Student: The target is the sarcosine oxidase gamma subunit SoxG 2.

Target sequence: MPDLPQHRPVLAGARYSGMAAAGLRLEALPEGHLLHVLGTIEPAALAAELVKAGFTNSSIRKAGFRQWFVAGDEPLIPSGLEGLTAAIAGKAFVMDQSHGRVRIGVSGRSSRLLLSKGTAVDLDPTVFPEGQSAMTMVGHISVQIVRTGDDSFELTVLRSFGESLWDELTHMAESAEKDSA

Starting binder: GLSREEEFIRALRQLMEWLFKNIPDEEDDEEDIKDILYNFYAGFEEVPDEDEEEIKEALDEYYKYWKENR

Here is the predicted structure of the unmutated complex.
Amino acid sequence: MPDLPQHRPVLAGARYSGMAAAGLRLEALPEGHLLHVLGTIEPAALAAELVKAGFTNSSIRKAGFRQWFVAGDEPLIPSGLEGLTAAIAGKAFVMDQSHGRVRIGVSGRSSRLLLSKGTAVDLDPTVFPEGQSAMTMVGHISVQIVRTGDDSFELTVLRSFGESLWDELTHMAESAEKDSA
Amino acid sequence: GLSREEEFIRALRQLMEWLFKNIPDEEDDEEDIKDILYNFYAGFEEVPDEDEEEIKEALDEYYKYWKENR
Repeated sequence: MPDLPQHRPVLAGARYSGMAAAGLRLEALPEGHLLHVLGTIEPAALAAELVKAGFTNSSIRKAGFRQWFVAGDEPLIPSGLEGLTAAIAGKAFVMDQSHGRVRIGVSGRSSRLLLSKGTAVDLDPTVFPEGQSAMTMVGHISVQIVRTGDDSFELTVLRSFGESLWDELTHMAESAEKDSA
Repeated sequence: GLSREEEFIRALRQLMEWLFKNIPDEEDDEEDIKDILYNFYAGFEEVPDEDEEEIKEALDEYYKYWKENR
């Protein structure tokens, strides 16, 4: 009998810190949980049902036409997923995709400078508010960019592209760090 | 019990059933449906970088077949 694939985080433990203070930080985030939600449910209603099902540290990101990603650092609890699925049945279809995508944190005062080298999305705070997401390319890699704070972003990428994106970002970060020193 | 392939087929059938019920023909944007199908496939299966476009095309053909036979 073939062994079941053992899940191994593709970026396990990888970290980069670009500059000594307020500069630039790259961090492979915990795989945690990532749910693909399809439907007509309003984001506020989805958020309320997530809390009731035990997803108190999750965020909702628009992923396209009638699509949302719900992601967070906590491992997926099966009873939570079951509870959520039942609660939003008829308004949304929910799939567990926790092992199909990885997330990279990009933070620091140089985070927009770094990202602007790789993506055409306008990340100016006046047009890209906290919580907003965009589906885009960084280099040649499709990602979802989410602004998570004043100078912080998350990039979500397919698992198979995780190492390539990490390499691209670290090369960009090394160049930016050298220029800022 | 269910193999990984059987789990995938079950999940795909559930997705197709949802799409059939919730996206009427006149609101169907092919690019939006391709995006849904690819996000589903990629989240369920690991997709090697070199296979991405081939898989997108196969999923598009699968959806068109399904739509023509609904």

All structures and outcomes here are model predictions, untested by experiment.

The first candidate carries D35E, F40L and A42I. The binder's Asp35 hydrogen-bonds to target Gln67, while its Phe40 and Ala42 rest on target Met95 and Leu158. Does this variant improve predicted binding?

Tutor: No, a large regression is predicted. It has no reliable placement on the target, so the contacts cannot tell us which mutation is responsible.

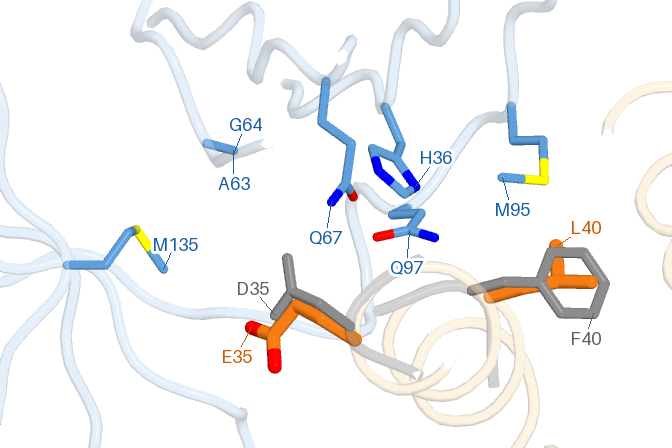
F40L and D35E, laid onto the earlier pose near target Gln67 and Met95, with old side chains gray, new ones orange and target residues blue. In every panel, a dashed line is a polar contact in that particular model; a bond that most other predictions lack is treated as absent in the text.

Student: Binder Asn22 makes a backbone hydrogen bond with target Arg66, and binder Gly43 grazes target Gln97 and Gly100. Are N22Q and G43A likely to harm binding?

Tutor: Yes, likely very harmful. Again, no trustworthy complex emerges. Position 43 may lack room for even a methyl group, though N22Q could also be responsible.

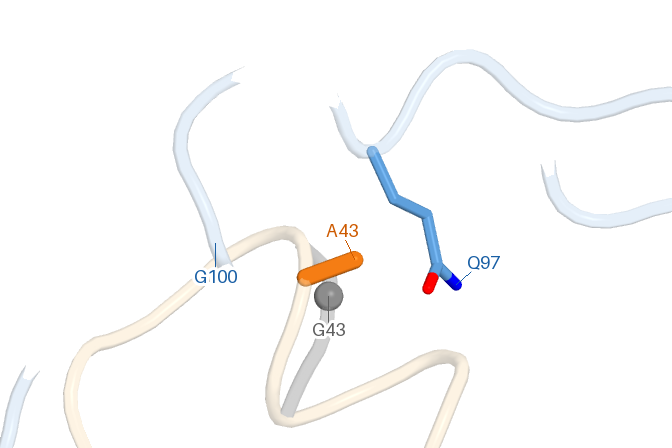
G43A, laid onto the earlier pose beside target Gln97 and Gly100.

Student: Next come N22D and N39Y. Binder Asn39 hydrogen-bonds to target Gln67 and Arg101, with backbone bonds to Gln97 and Arg101. Is the interaction likely to be reinforced?

Tutor: No, likely badly undermined, with no dependable pose. Tyrosine's rigid ring may not fit there, but its effect cannot be separated from that of N22D.

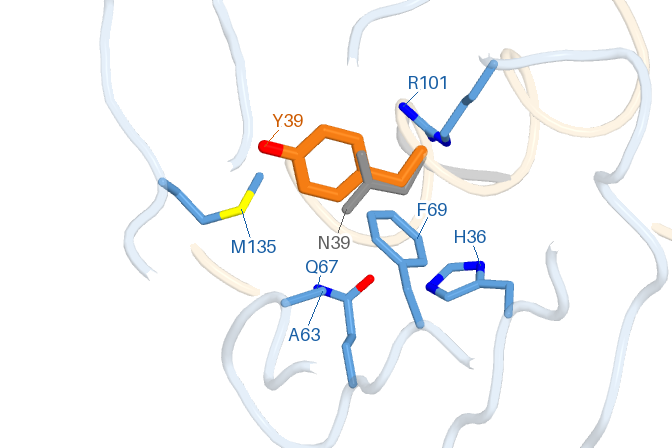
N39Y, laid onto the earlier pose among target His36, Gln67, Phe69 and Arg101.

Student: Binder Asp28, in a loop, has no steady partner, and binder Asp32 lies against target Phe65. Do D28L and D32E improve binding?

Tutor: Yes, an improvement is predicted, making this the running best. The new Leu28 and Glu32 both touch target Phe65, while binder Ile23 leaves it. Leucine plausibly covers an aromatic ring better than a charged group can, although the two mutations arrive together.

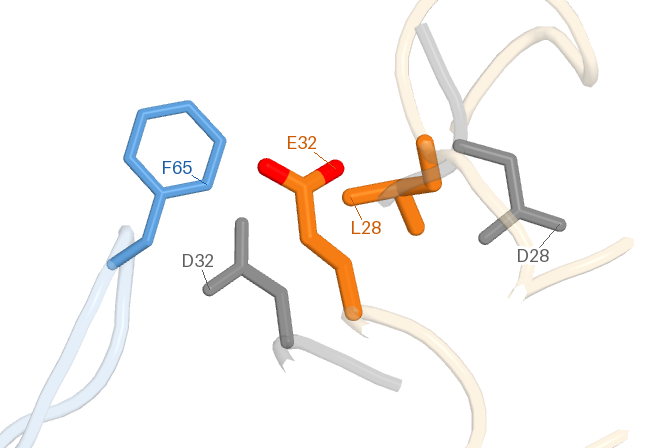
D28L and D32E beside target Phe65.

Student: Building on that, binder Ala11 hardly reaches target Phe93 and Met95, and binder Glu46 forms a salt bridge with target Arg159. Are A11I and E46G likely to be harmful?

Tutor: No, likely beneficial, and both carry forward. Binder Ile11 now meets target Met95, and Gly46 trades the salt bridge for backbone-to-backbone hydrogen bonds with target Arg159 and Ser160. The neighboring binder residues Val47 and Pro48 settle onto target Ser160 and Phe161. Isoleucine may fill a gap, and glycine's flexibility may let the loop lie closer.

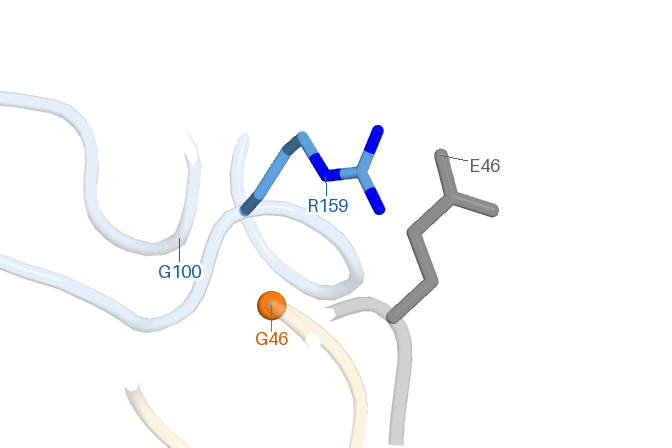
E46G near target Gly100 and Arg159.

Student: Binder Gln14 skims target Phe93, and binder Ala42 sits on target Leu158. Are Q14Y and A42Q likely to reinforce the interaction?

Tutor: No, they likely undermine it. Tyr14 still only skims that ring, and Gln42 keeps alanine's partner. A polar amide may suit the target's leucine poorly, but the contacts offer no clear explanation.

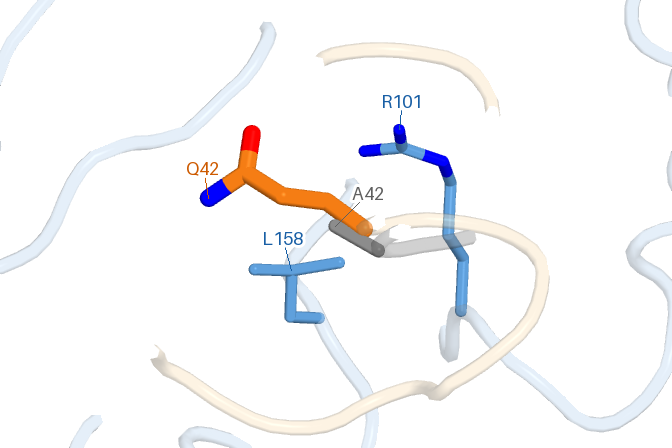
A42Q beside target Arg101 and Leu158.

Student: Consider L15Y, N22E and I36Q. The binder's Leu15 and Ile36 lean on target Phe93 and Leu38, respectively, and its Asn22 now just brushes target Gly90. Is this candidate an improvement?

Tutor: No, a large predicted regression. The replacements keep those partners, and Gln36 adds a hydrogen bond to target Gln67. However, the binder shifts, and its Trp18, Leu19 and Leu28 lose target Lys91, Leu38 and Phe65, respectively. Putting polar groups into a hydrophobic patch may cost more than the new bond repays.

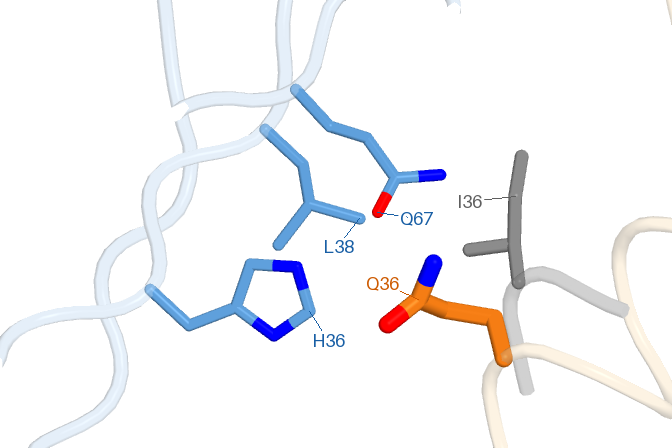
I36Q among target His36, Leu38 and Gln67.

Student: In the running best, Glu32, Asp60 and Tyr65 make no lasting contact with the target. Are E32D, D60L and Y65E likely to harm binding?

Tutor: No, likely beneficial, and all three are kept. The new residues have no steady target partners either. Binder Gly46 gains a backbone hydrogen bond to target Ser160, while binder Leu19 loses target Leu38. The contacts do not really explain the gain, which might arise within the binder's own fold.

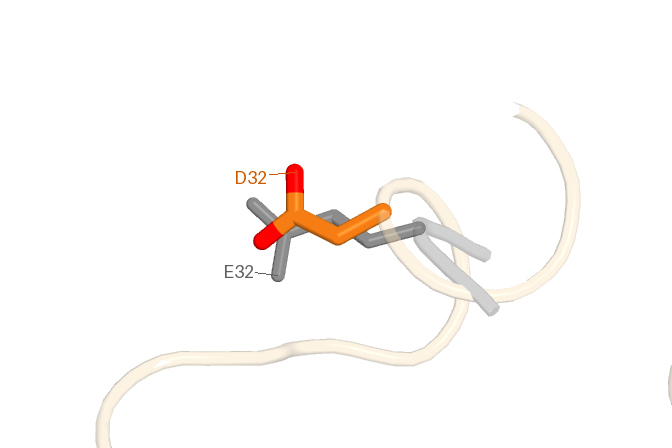
E32D, with no target residue close enough to be drawn.

Student: Binder Trp18 spreads over target Leu38, Gly39, Lys91, Ala92 and Phe93, and hydrogen-bonds to the backbone of Ala89. Binder Ile36 also touches target Leu38. Are W18G and I36L likely to reinforce the interaction?

Tutor: No, they likely undermine it severely. Gly18 scarcely reaches target Phe93, although Leu36 contacts target Leu38 and Gln67. The binder's Ile11 and Leu28 lose their partners too. Removing the broad indole ring is the probable cause, and glycine may also loosen the helix.

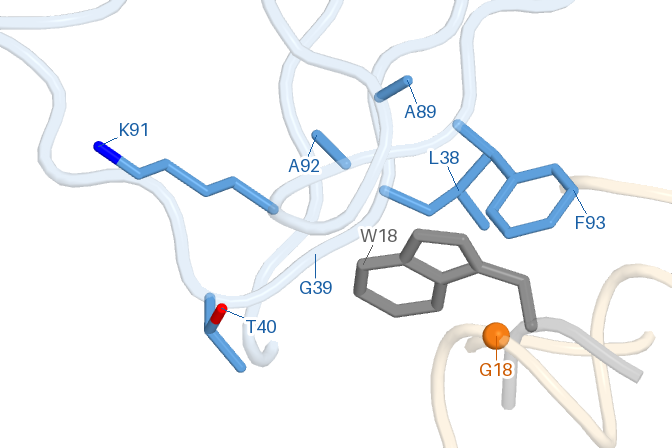
W18G against target Leu38, Gly39, Ala89, Lys91, Ala92 and Phe93.

Student: Binder Ile11 touches target Met95, and binder Phe40 nestles among target His36, Leu38, Phe93 and Met95. Does the I11L and F40L candidate bind better?

Tutor: No, a regression is predicted. Leu11 only brushes target Phe93, and Leu40 retains just target Met95, which binder Phe44 no longer reaches. Both swaps stay hydrophobic, so shape and reach seem to matter here.

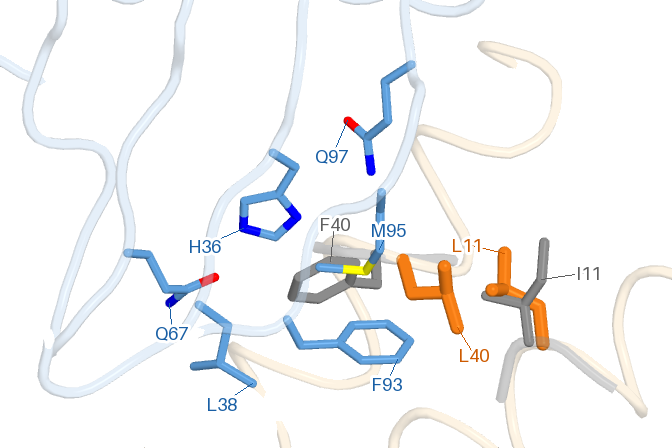
F40L and I11L near target His36, Leu38, Phe93 and Met95.

Student: With binder Ile36 on target Leu38 and binder Phe44 on target Met95, are I36M and F44L likely to be harmful?

Tutor: No, likely neutral, so the running best stands. Met36 turns to target Phe65 and Gln67, and Leu44 only grazes target Met95 and Gln97. Binder Phe40 loses some packing, while binder Gln14, Leu15 and Asp32 gain some, so the changes may cancel.

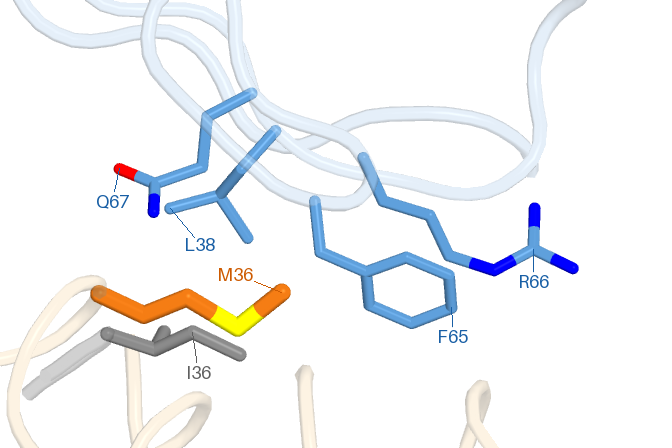
I36M among target Leu38, Phe65 and Gln67.

Student: Binder Leu28 covers target Phe65, and binder Ala42 still meets target Leu158. Are L28P and A42I likely to strengthen the interaction?

Tutor: No, they likely weaken it. Pro28 keeps its partner, but Ile42 meets target Met135 instead, and binder Asn39 loses its backbone bond to target Arg101. Every candidate enlarging Ala42 has fared worse, which suggests limited room, though none changes it alone.

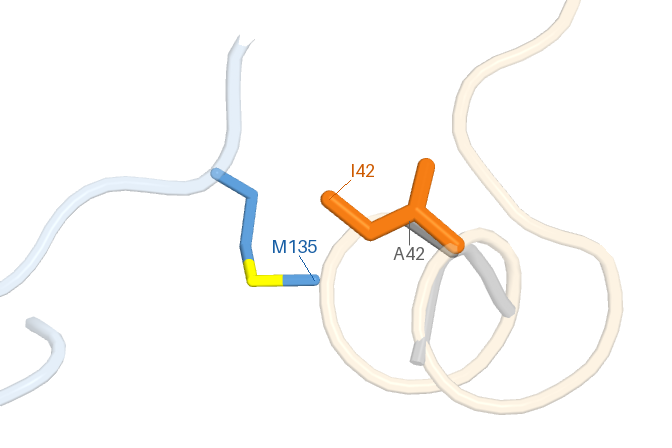
A42I beside target Met135, with the old binder laid onto the new pose.

Student: What about D32E and I36V? Binder Asp32 has no steady partner, and binder Ile36 rests on target Leu38. Is that an improvement?

Tutor: No, binding is predicted to regress. Glu32 just brushes target Phe65, and Val36 stays on target Leu38. The shorter valine may fill the space less well, but this also reverses part of an earlier favorable set of mutations, so either could matter.

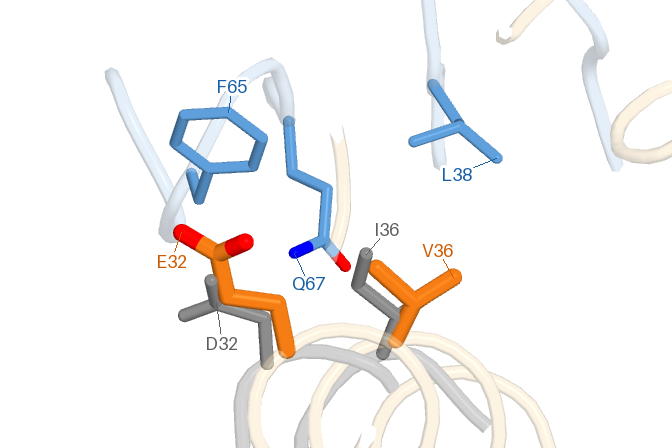
I36V and D32E near target Leu38, Phe65 and Gln67.

Student: Binder Glu27 forms a salt bridge with target Arg66, while the binder's Leu28 and Ile36 cover target Phe65 and Leu38. Are E27K, L28I and I36T likely to harm binding?

Tutor: Yes, likely harmful. Lys27 merely grazes target Phe65, Ile28 stays on that ring, and Thr36 keeps target Leu38 while hydrogen-bonding to target Gln67. The binder's first helix picks up target Met1 and Leu4, but its Ile11 and Phe40 lose packing. Reversing the charge near an arginine and thinning the hydrophobic patch could both contribute.

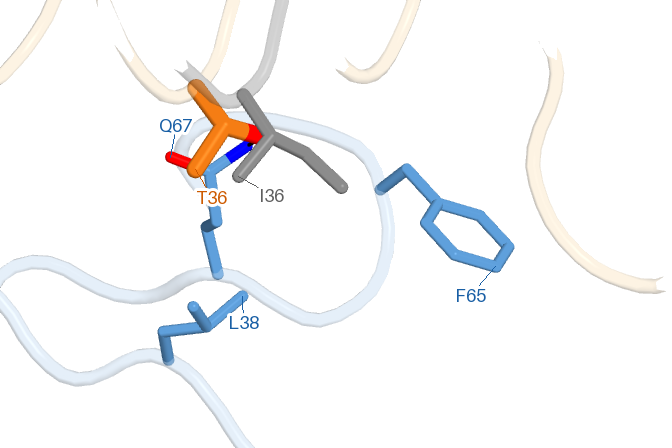
I36T among target Leu38, Phe65 and Gln67.

Student: Binder Trp18 spans the target patch around Leu38 and Phe93, and binder Val47 lies on target Ser160. Are W18I and V47Q likely to reinforce the interaction?

Tutor: No, it is likely greatly undermined. Ile18 reaches only target Gly39 and Ala92, Gln47 hardly meets target Ser160, and the salt bridge to target Arg66 disappears. Together with the glycine variant, this suggests that smaller residues cannot replace tryptophan's broad face.

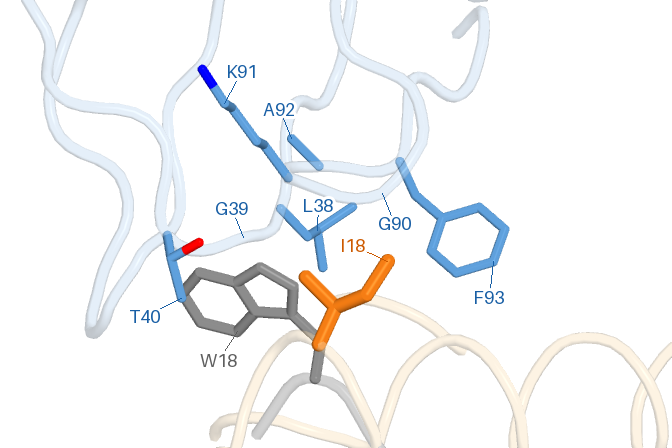
W18I near target Leu38, Gly39, Ala92 and Phe93, with the old binder laid onto the new pose.

Student: Binder Gln14 only skims target Phe93, and binder Asn39 now has just a backbone hydrogen bond with target Arg101. Do Q14I and N39M improve binding?

Tutor: Yes, a predicted improvement, and this becomes the running best. Ile14 sits against target Phe93. Met39 keeps the backbone bond and reaches target His36, Ala63 and Phe69. Both add nonpolar contact, so neither earns sole credit. Flexible methionine may fit a recess that the earlier tyrosine could not.

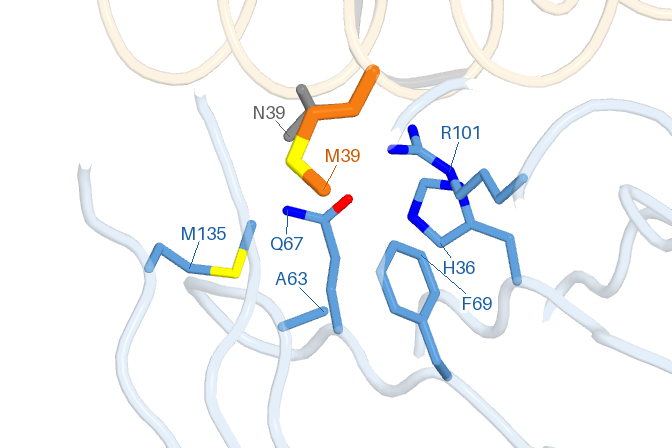
N39M among target His36, Ala63, Phe69 and Arg101.

Student: In that design, binder Leu19 touches target Leu38, and binder Pro48 lies against target Leu158 and Phe161. Are L19F and P48K likely to be harmful?

Tutor: Yes, likely very harmful. Phe19 and Lys48 make only glancing contact with target Leu38 and Phe161, respectively. Despite some new contacts nearby, binder Gly46 loses its backbone bonds to target Arg159 and Ser160. Proline may hold that loop in shape, and phenylalanine may fit poorly at 19.

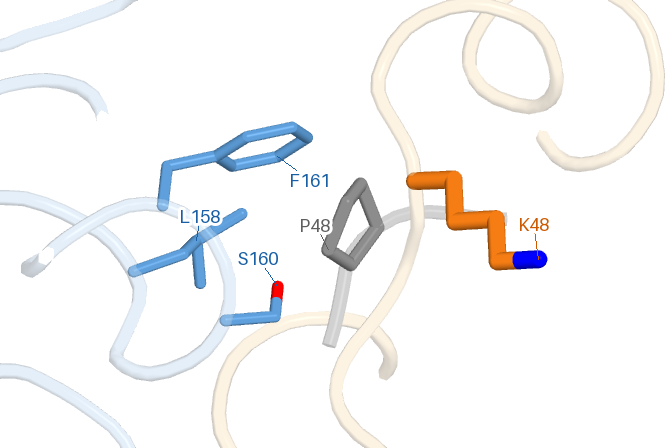
P48K near target Leu158, Ser160 and Phe161.

Student: Which design is best overall?

Tutor: The one that adds Q14I and N39M, predicted to bind far better than the start. It also carries A11I, D28L, E46G, D60L and Y65E, with position 32 back at aspartate.

Its sequence: GLSREEEFIRILRILMEWLFKNIPDEELDEEDIKDILYMFYAGFEGVPDEDEEEIKEALLEYYKEWKENR

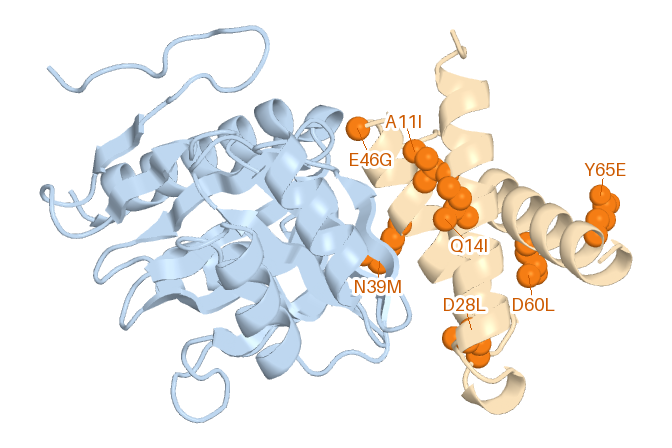
The final complex, with the target pale blue, the binder pale orange and side chains that differ from the start as orange spheres.

Student: So what does this target want from a binder?

Tutor: The predictions favor closely fitted hydrophobic side chains over the target's strands, especially Leu38, Phe93 and Met95. The binder's large aromatics, Trp18 and Phe40, appear central, surrounded by Ile11, Ile14, Leu15, Leu19, Ile36 and Phe44. They also favor a flexible, nonpolar Met39 reaching toward target Phe69, and a small Ala42 against target Leu158.

In the binder's loops, they favor acidic Glu27 beside target Arg66, hydrophobic Leu28 on target Phe65, and Gly46, Val47 and Pro48 lying along the target from Leu158 to Phe161.

They disfavor shrinking the central aromatics, enlarging position 42, putting polar residues at 36, and placing lysine at 27 or 48. Every candidate replacing binder Asn22 also fares poorly, for unclear reasons. Since the mutations come in groups, each preference for a single position remains an inference.